Recognition of an SRPBCC domain protein by a designed minibinder

An exposed nonpolar patch bordered by charges poses a double problem: a partner has to displace water from the hydrocarbon while leaving the charged groups solvated or paired. The SRPBCC domain-containing protein from Archangium sp. presented such a site, with valine, leucine and phenylalanine side chains lying near arginines and lysines. All structures and binding effects described here were computed, and none was measured.

Target sequence: MSARLLETSWILIDAPADVVWSTLTDFASHRTWDSYVVTWEGEAKVGSRMKLVAMADRRREFKPVVTEVVPARLLRYEHRVLGGVVLRAEHEMIIEPDDGAARCRFIQRERFSGLAVPFAWKAITSSAGPGFERMNRELKTEAEKRFRKP

Starting minibinder, 82 residues: MDVDEILASMDLDELKEELEFALEVAADFFANGGGSSDSEYYYDPDGYRYRNTPPTPEEIEEFFRVLSIVLDEFLERRRRRR

Co-folded model of the target and the binder:
């Protein structure tokens, strides 16, 4: 069965991509401005294991491994349950600079596969989807604040 | 992917965590009427509707087959550890 995709809308952030990146990857700060990922521990380094605590339908803890880092462009990480047989969830945080402006677009995508997905899809789309959108708006607010307050 | 090979690579704590995840999925499934949802569609924040696609009989069977394998392995290892 092919993977199922959940993605946010693109959000316009009035801050440069490197400011958005530094805000996003300042993982310890998420507890102060991010109401969805309320705890984020780890490093934006390929192969490192992170800890995320998300306020989805309930408090959920994930320990994904970073699979790709392109500074100011892409953070990708994945979580596996039973090697991916039960669940593989691959999450992407994507920043696209906007033509010559001190602004950029941001989107989150997550691809889900494994035996658990048909069971969980309604919960994923009804709780994590809105949570990712809320996180995008809060990232916008925080990054723009940091950019205006050099 | 061979479930037995995956299980062999895990210690007891890892196995417990992954079993707990699968058991939560099963519990949520039964709490929601075992796939008898009244709604084909539900909201997303962008106005797109994600289709509710309940698991097929084959998907249900395979999930619970794998769950039973993982549970048996956990119980066997836990018993040996004592």
């Amino acid at each position: 069965m092919s993977a199922r995709l959940l993605e946010t809308s693109w959000i316009l952030i009035d801050a440069p991509a490197d400011v958005v990146w530094s805000t996003l990857t300042d993982f310890a700060s998420h507890r102060t401005w991010d109401s969805y990922v309320v705890t984020w521990e780890g490093e934006a380094k390929v192969g490192s294991r992170m800890k995320l605590v998300a306020m989805a339908d309930r408090r959920r803890e994930f320990k994904p491994v970073v699979t790709e880092v392109v500074p100011a462009r892409l953070l990708r990480y994945e979580h596996r349950v039973l090697g991916g047989v039960v669940l593989r969830a691959e999450h992407e945080m994507i920043i696209e600079p906007d033509d010559g402006a001190a602004r950029c677009r941001f989107i989150q995508r997550e691809r889900f596969s494994g035996l658990a997905v048909p069971f969980a899809w309604k919960a994923i789309t009804s709780s994590a989807g809105p949570g990712f959108e809320r996180m995008n708006r809060e990232l916008k607010t925080e990054a723009e604040k940091r950019f205006r307050k050099p | 992917m061979d479930v037995d090979e995956i299980l062999a690579s895990m210690d007891l704590d890892e196995l417990k965590e992954e079993l707990e995840f699968a058991l939560e999925v099963a519990a949520d499934f039964f709490a929601n009427g075992g796939g008898s949802s009244d709604s084909e569609y539900y909201y997303d924040p962008d106005g797109y509707r994600y289709r509710n696609t309940p698991p097929t009989p084959e998907e249900i069977e395979e999930f619970f087959r794998v769950l039973s394998i993982v549970l048996d392995e956990f119980l066997e290892r836990r018993r040996r550890r004592r």

Each mutant was made from the current lead, initially this starting design, and compared with it. Mutations were carried forward only where stated.

The first mutant combined I6V, D28N and T53I. Binder Ile6 had rested on target Leu82 and Gly83, Asp28 had paired with target Arg58, and Thr53 had grazed target Arg4 and Pro118. Predicted affinity was about the same. Val6 kept the old contacts, Asn28 lost the salt bridge and Ile53 met target Arg4. A new bridge from binder Glu24 to target Arg60 may have offset the loss.

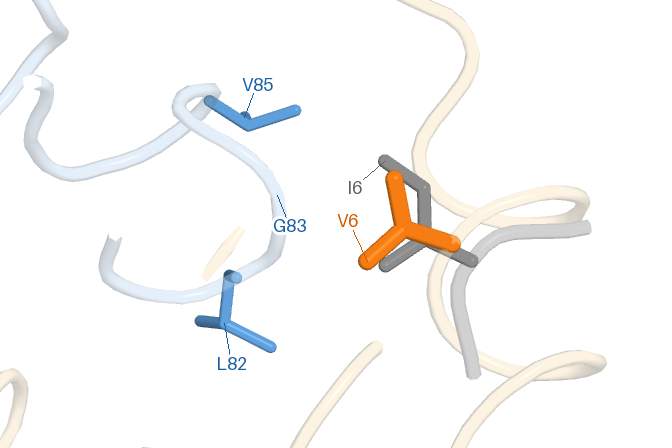
I6V beside target Leu82, Gly83 and Val85, with the old side chain gray, the new one orange and target residues blue. The close-ups each come from a single predicted structure, whose polar contacts are dashed; the description keeps to bonds found in a majority of the models.

V70Y replaced a valine in the binder's third helix that touched target Leu82. It was predicted to be harmless. The tyrosine lay against target Leu82 and Val86 and hydrogen-bonded to the Leu82 backbone, but the pose shifted and other contacts were exchanged, perhaps cancelling any benefit.

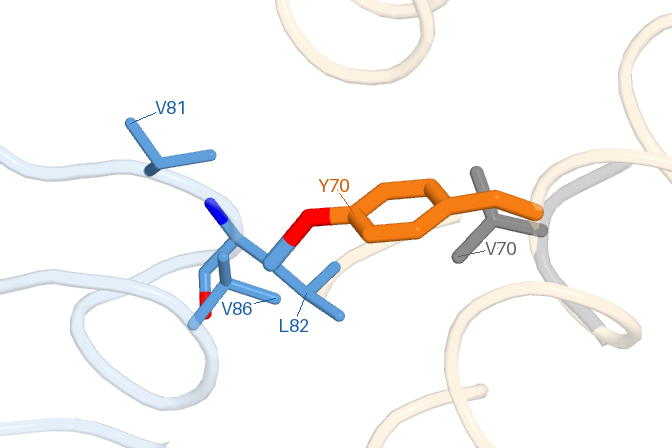
V70Y with target Val81, Leu82 and Val86.

D28E lengthened the second-helix acid that paired with target Arg58. The mutant was level with the current lead by the score. Glu28 reached both Arg58 and Arg60 of the target, but exposed salt bridges compete with water and probably added little here.

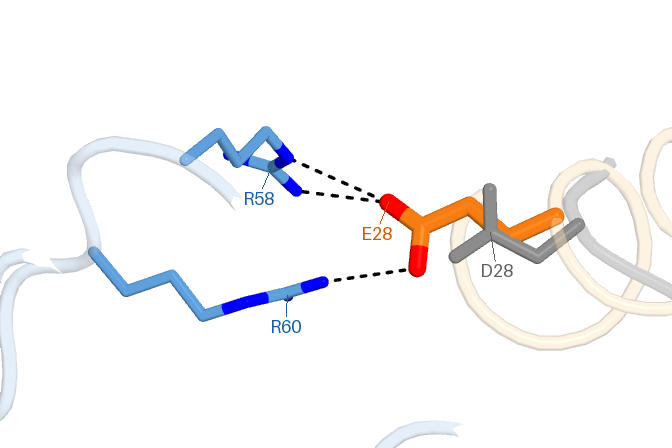
D28E with target Arg58 and Arg60.

Y42R altered the binder's first strand, where Tyr42 lay against target Lys122 and Thr125 and hydrogen-bonded to the latter. Predicted affinity was lower. Arginine found no lasting partner, suggesting that a flexible cation was a poor substitute for a ring beside a lysine.

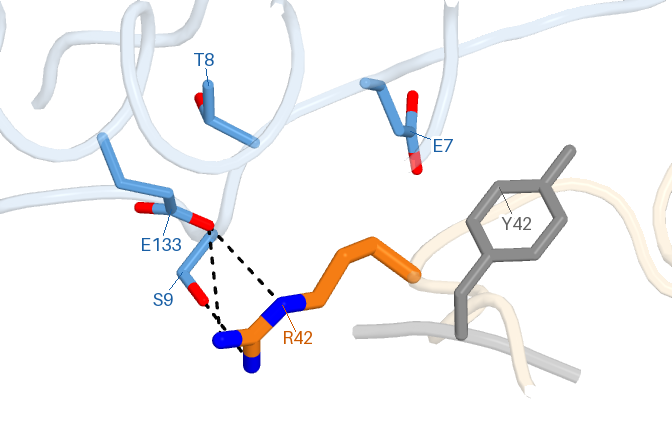
Y42R with target Glu7, Thr8, Ser9 and Glu133, the old binder superimposed on the new pose.

F21H, D28N and I60P came together. Binder Phe21 had nestled among target Val81, Val86 and Leu87, Asp28 had bridged to target Arg58, and Ile60 had touched target Phe119. The mutant was far less likely to bind, by the model, and could not be placed reliably. A polar ring in a greasy patch and a proline in the third helix were both plausible causes.

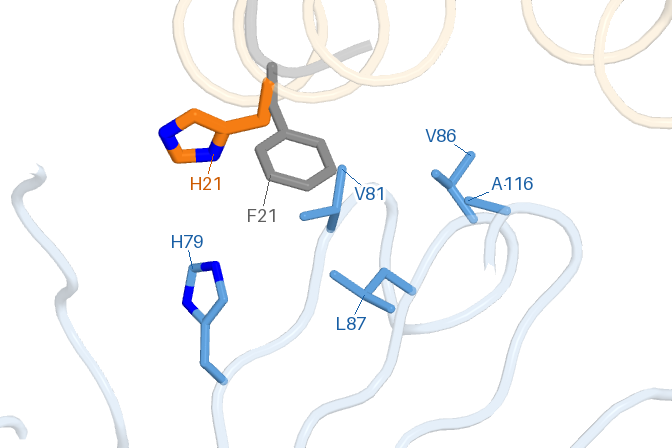
F21H with target Val81, Val86, Leu87 and Ala116.

Another mutant carried F29N, N52S and E59H. Binder Phe29 had contacted target Phe119 and Glu59 target Pro118, while Asn52 had no regular partner. The set was predicted to be very harmful. No dependable pose emerged; loss of the aromatic pairing may have mattered, but it was not tested alone.

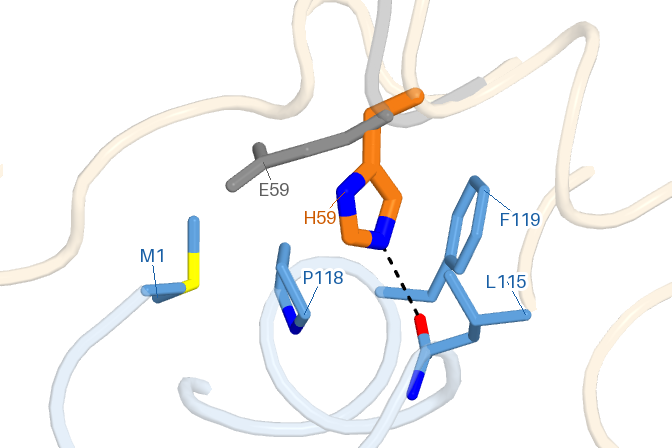
E59H with target Leu115, Pro118 and Phe119.

Y42F, I60L and F64I changed the binder tyrosine at target Lys122 and Thr125 and two third-helix residues on target Phe119. The result was inferior by the score. Phe42 still touched target Thr125 but lacked the hydrogen bond, and Leu60 stayed on target Phe119 while Ile64 fell away. Either the missing hydroxyl or the thinner packing could have been responsible.

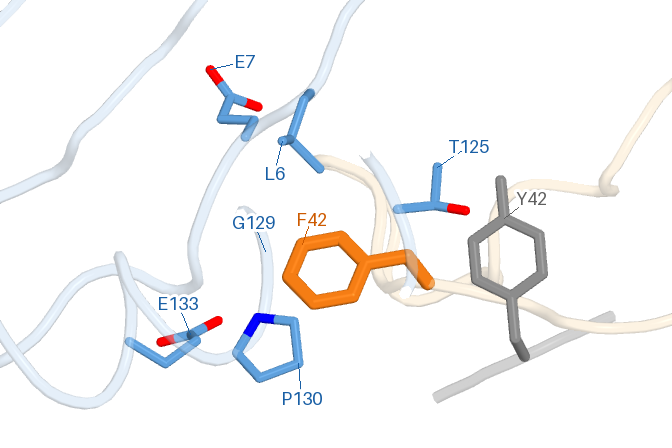
Y42F near target Leu6, Thr125 and Pro130, the old binder superimposed on the new pose.

I6L, E24T and E59R replaced binder residues that had engaged, respectively, target Leu82 and Gly83, Arg58, and Pro118. Predicted affinity was lower. In a shifted pose, binder Leu6 kept its predecessor's partners, Thr24 lost the salt bridge and Arg59 moved onto target Phe119. Removing two acids and adding a base may have suited this arginine-bordered site poorly.

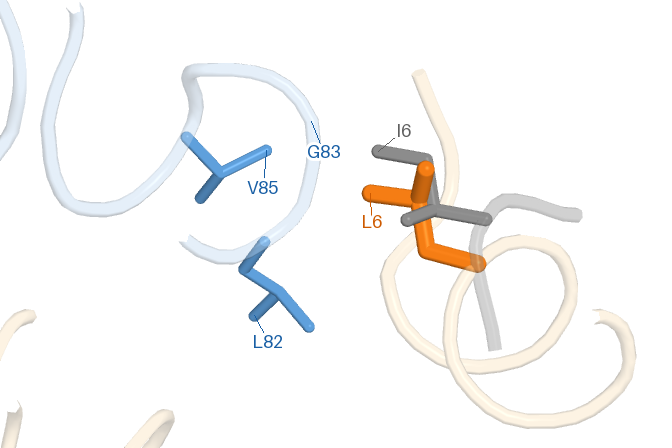
I6L with target Leu82, Gly83 and Val85.

M10F, P55T and E59A were tried jointly. In the binder's loops, Met10 had touched target Leu82 and Pro55 target Pro118 and Phe119; binder Glu59 had also leaned on that target proline. The mutant was greatly inferior by the score. Its placement was too uncertain for contacts to explain why, though losing the rigid Pro55 might have loosened its loop.

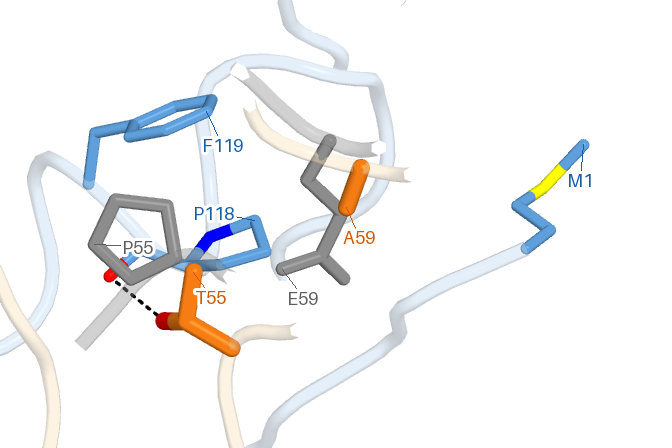
P55T and E59A with target Met1, Pro118 and Phe119.

F21D changed only the second-helix ring that sat among target Val81, Val86 and Leu87. Predicted affinity was far lower. Of those partners, aspartate retained just Val81. The likely penalty was twofold: nonpolar surface was uncovered, and a carboxylate was set among side chains unable to replace its water.

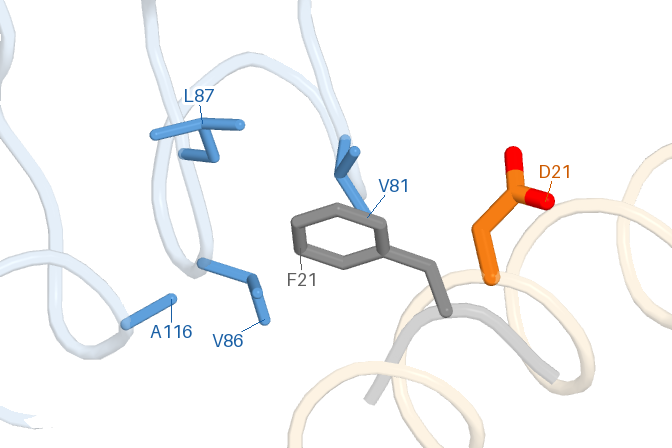
F21D with target Val81, Val86, Leu87 and Ala116.

E18D shortened a second-helix acid that touched target Val81 and hydrogen-bonded to the backbone of target Leu82. It was predicted to be helpful, and the mutant became the current lead. Asp18 preserved both interactions, and binder Glu24 gained a bridge to target Arg60. That bridge had appeared earlier without net benefit, so the contacts left the gain largely unexplained. Possibly the shorter side chain gave up less freedom in making the same hydrogen bond.

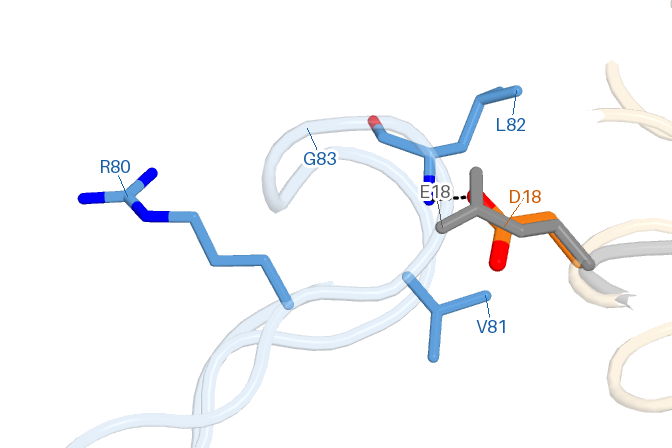
E18D with target Arg80, Val81, Leu82 and Gly83.

With Asp18 now in place, N52D charged a binder loop residue that had only brushed target Lys122. Predicted affinity hardly moved. Asp52 settled against the lysine, but without a salt bridge, which may explain why opposite charges brought no advantage.

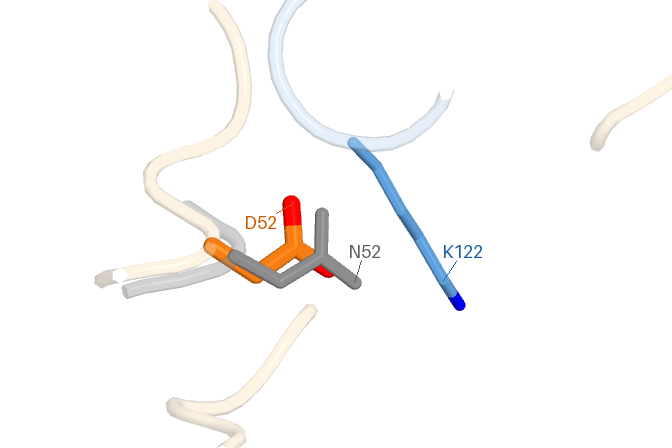
N52D with target Lys122.

D28F exchanged an acidic partner of target Arg58 for an aromatic ring. It was predicted to be harmless. Phe28 found target Ala123 instead, while binder Glu24 came near the like-charged target Asp57. Together with the tolerance of glutamate and, in the first mutant, asparagine, this suggested a permissive position.

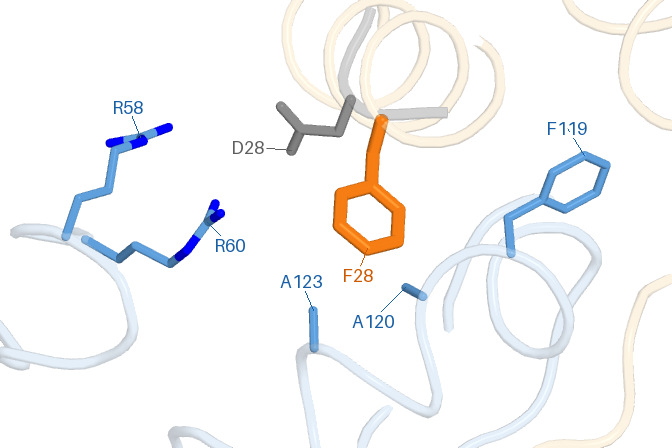
D28F with target Arg58, Arg60, Phe119 and Ala123.

T53Y, P55M and V66L enlarged three binder side chains. Thr53 had skimmed target Arg4 and Pro118, Pro55 had covered target Pro118 and Phe119, and Val66 had met target Leu115. The mutant was less likely to bind, by the model. Yet Tyr53 lay on target Arg4 and Trp121, Met55 kept both partners and Leu66 added target Val85. The contacts did not explain the decline; a more flexible loop was one possibility.

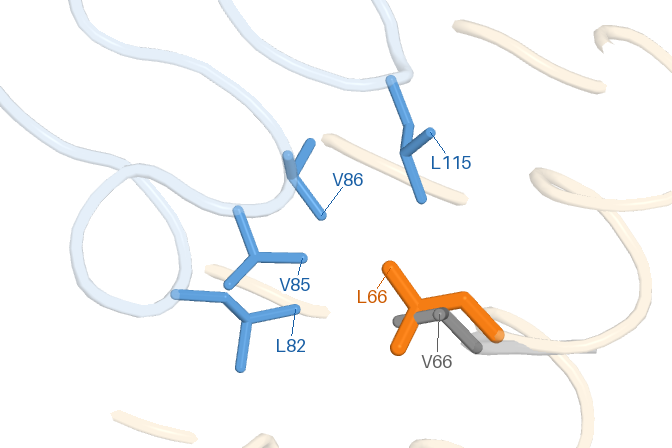
V66L with target Leu82, Val85, Val86 and Leu115.

V25F enlarged a second-helix residue seated against target Ala116 and Phe119. It was predicted to be strongly harmful. The ring touched target Leu87, Ala116 and Ala120 but left Phe119, and binder Phe21 lost target Val86. The extra bulk probably disturbed a fit that valine already satisfied.

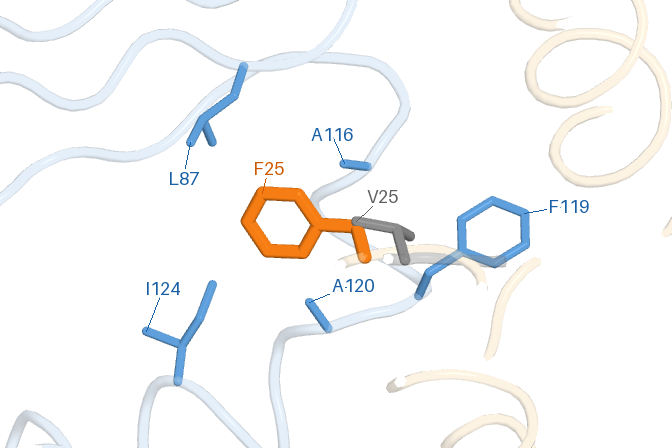
V25F with target Leu87, Ala116, Phe119 and Ala120.

Y43N removed a ring in the binder's first strand that touched target Pro130. The mutant was about as likely to bind, by the model. Asn43 made no persistent contact, implying that this tyrosine contributed less than its neighbor Tyr42.

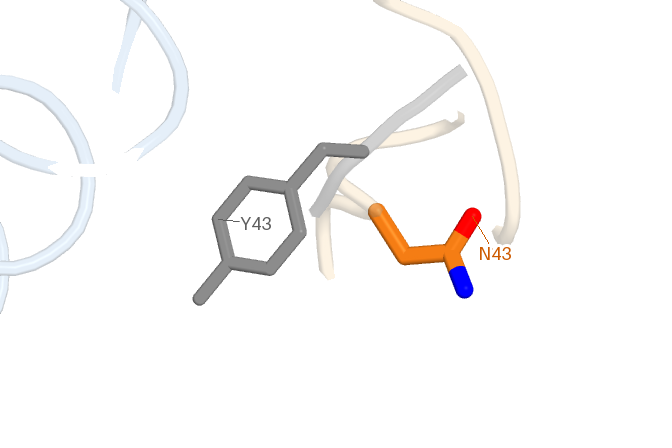
Y43N, the old binder superimposed on the new pose, with no target residue near enough to draw.

V3I, A22M and F29W were combined in the binder's first two helices. Val3 had scarcely reached target Leu82 and Val85, Ala22 had no stable contact, and Phe29 had rested on target Phe119. Predicted affinity was higher, and all three mutations were kept. Met22 reached target Val86 and Trp29 stayed on target Phe119, while Ile3 had no regular partner. Binder Phe21 also gained target Ala116, although Met10 lost target Leu82. Fuller nonpolar packing along the second helix was a reasonable explanation, but no single mutation could be credited.

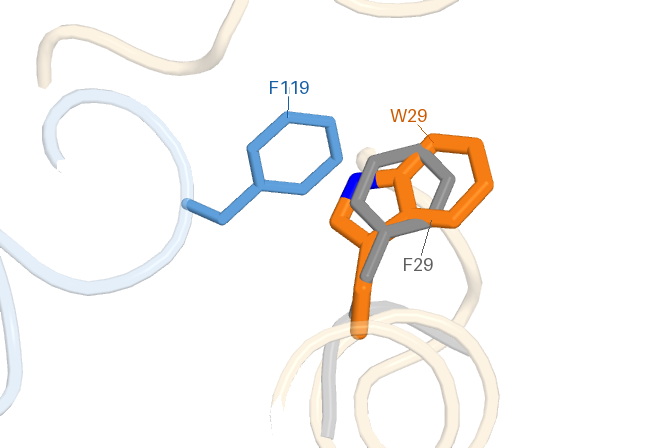
F29W with target Phe119.

This mutant, carrying V3I, E18D, A22M and F29W, was the best overall, superior to the start by the score and with a confidently predicted interface.

Final sequence: MDIDEILASMDLDELKEDLEFMLEVAADWFANGGGSSDSEYYYDPDGYRYRNTPPTPEEIEEFFRVLSIVLDEFLERRRRRR

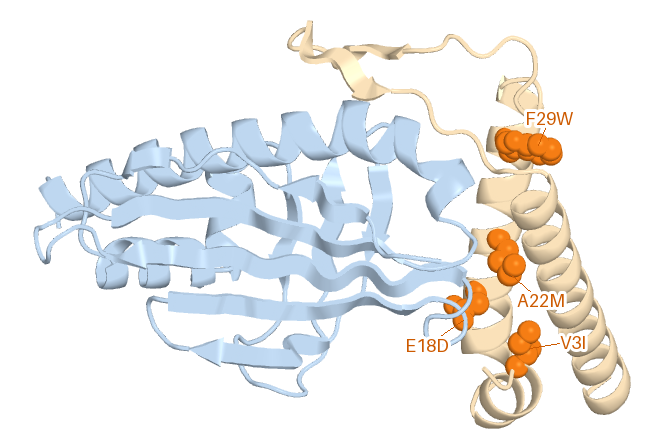
The final complex, with the target pale blue, the binder pale orange and side chains that differ from the start as orange spheres.

The predictions favored a binder whose second helix laid a closely fitted nonpolar face over target Val81, Val86, Leu87, Ala116 and Phe119. That meant an aromatic ring at binder position 21 and a compact valine at 25, with Met22 and Trp29 favored as part of a set. Binder Pro55, Ile60, Phe63 and Phe64 completed the enclosure of target Phe119, though none was tested singly. Among polar contacts, the model preferred a short acid at binder position 18 for the target Leu82 backbone, and tyrosine at 42 for target Lys122 and Thr125. Binder positions 28, 43, 52 and 70 tolerated change, but extra contacts at 28, 52 and 70 earned nothing. The clearest things to avoid in the binder were an acid at 21, a bulky ring at 25 and arginine at 42; combined mutants also cautioned against proline in the third helix, replacing Pro55, and removing the acids at 24 and 59.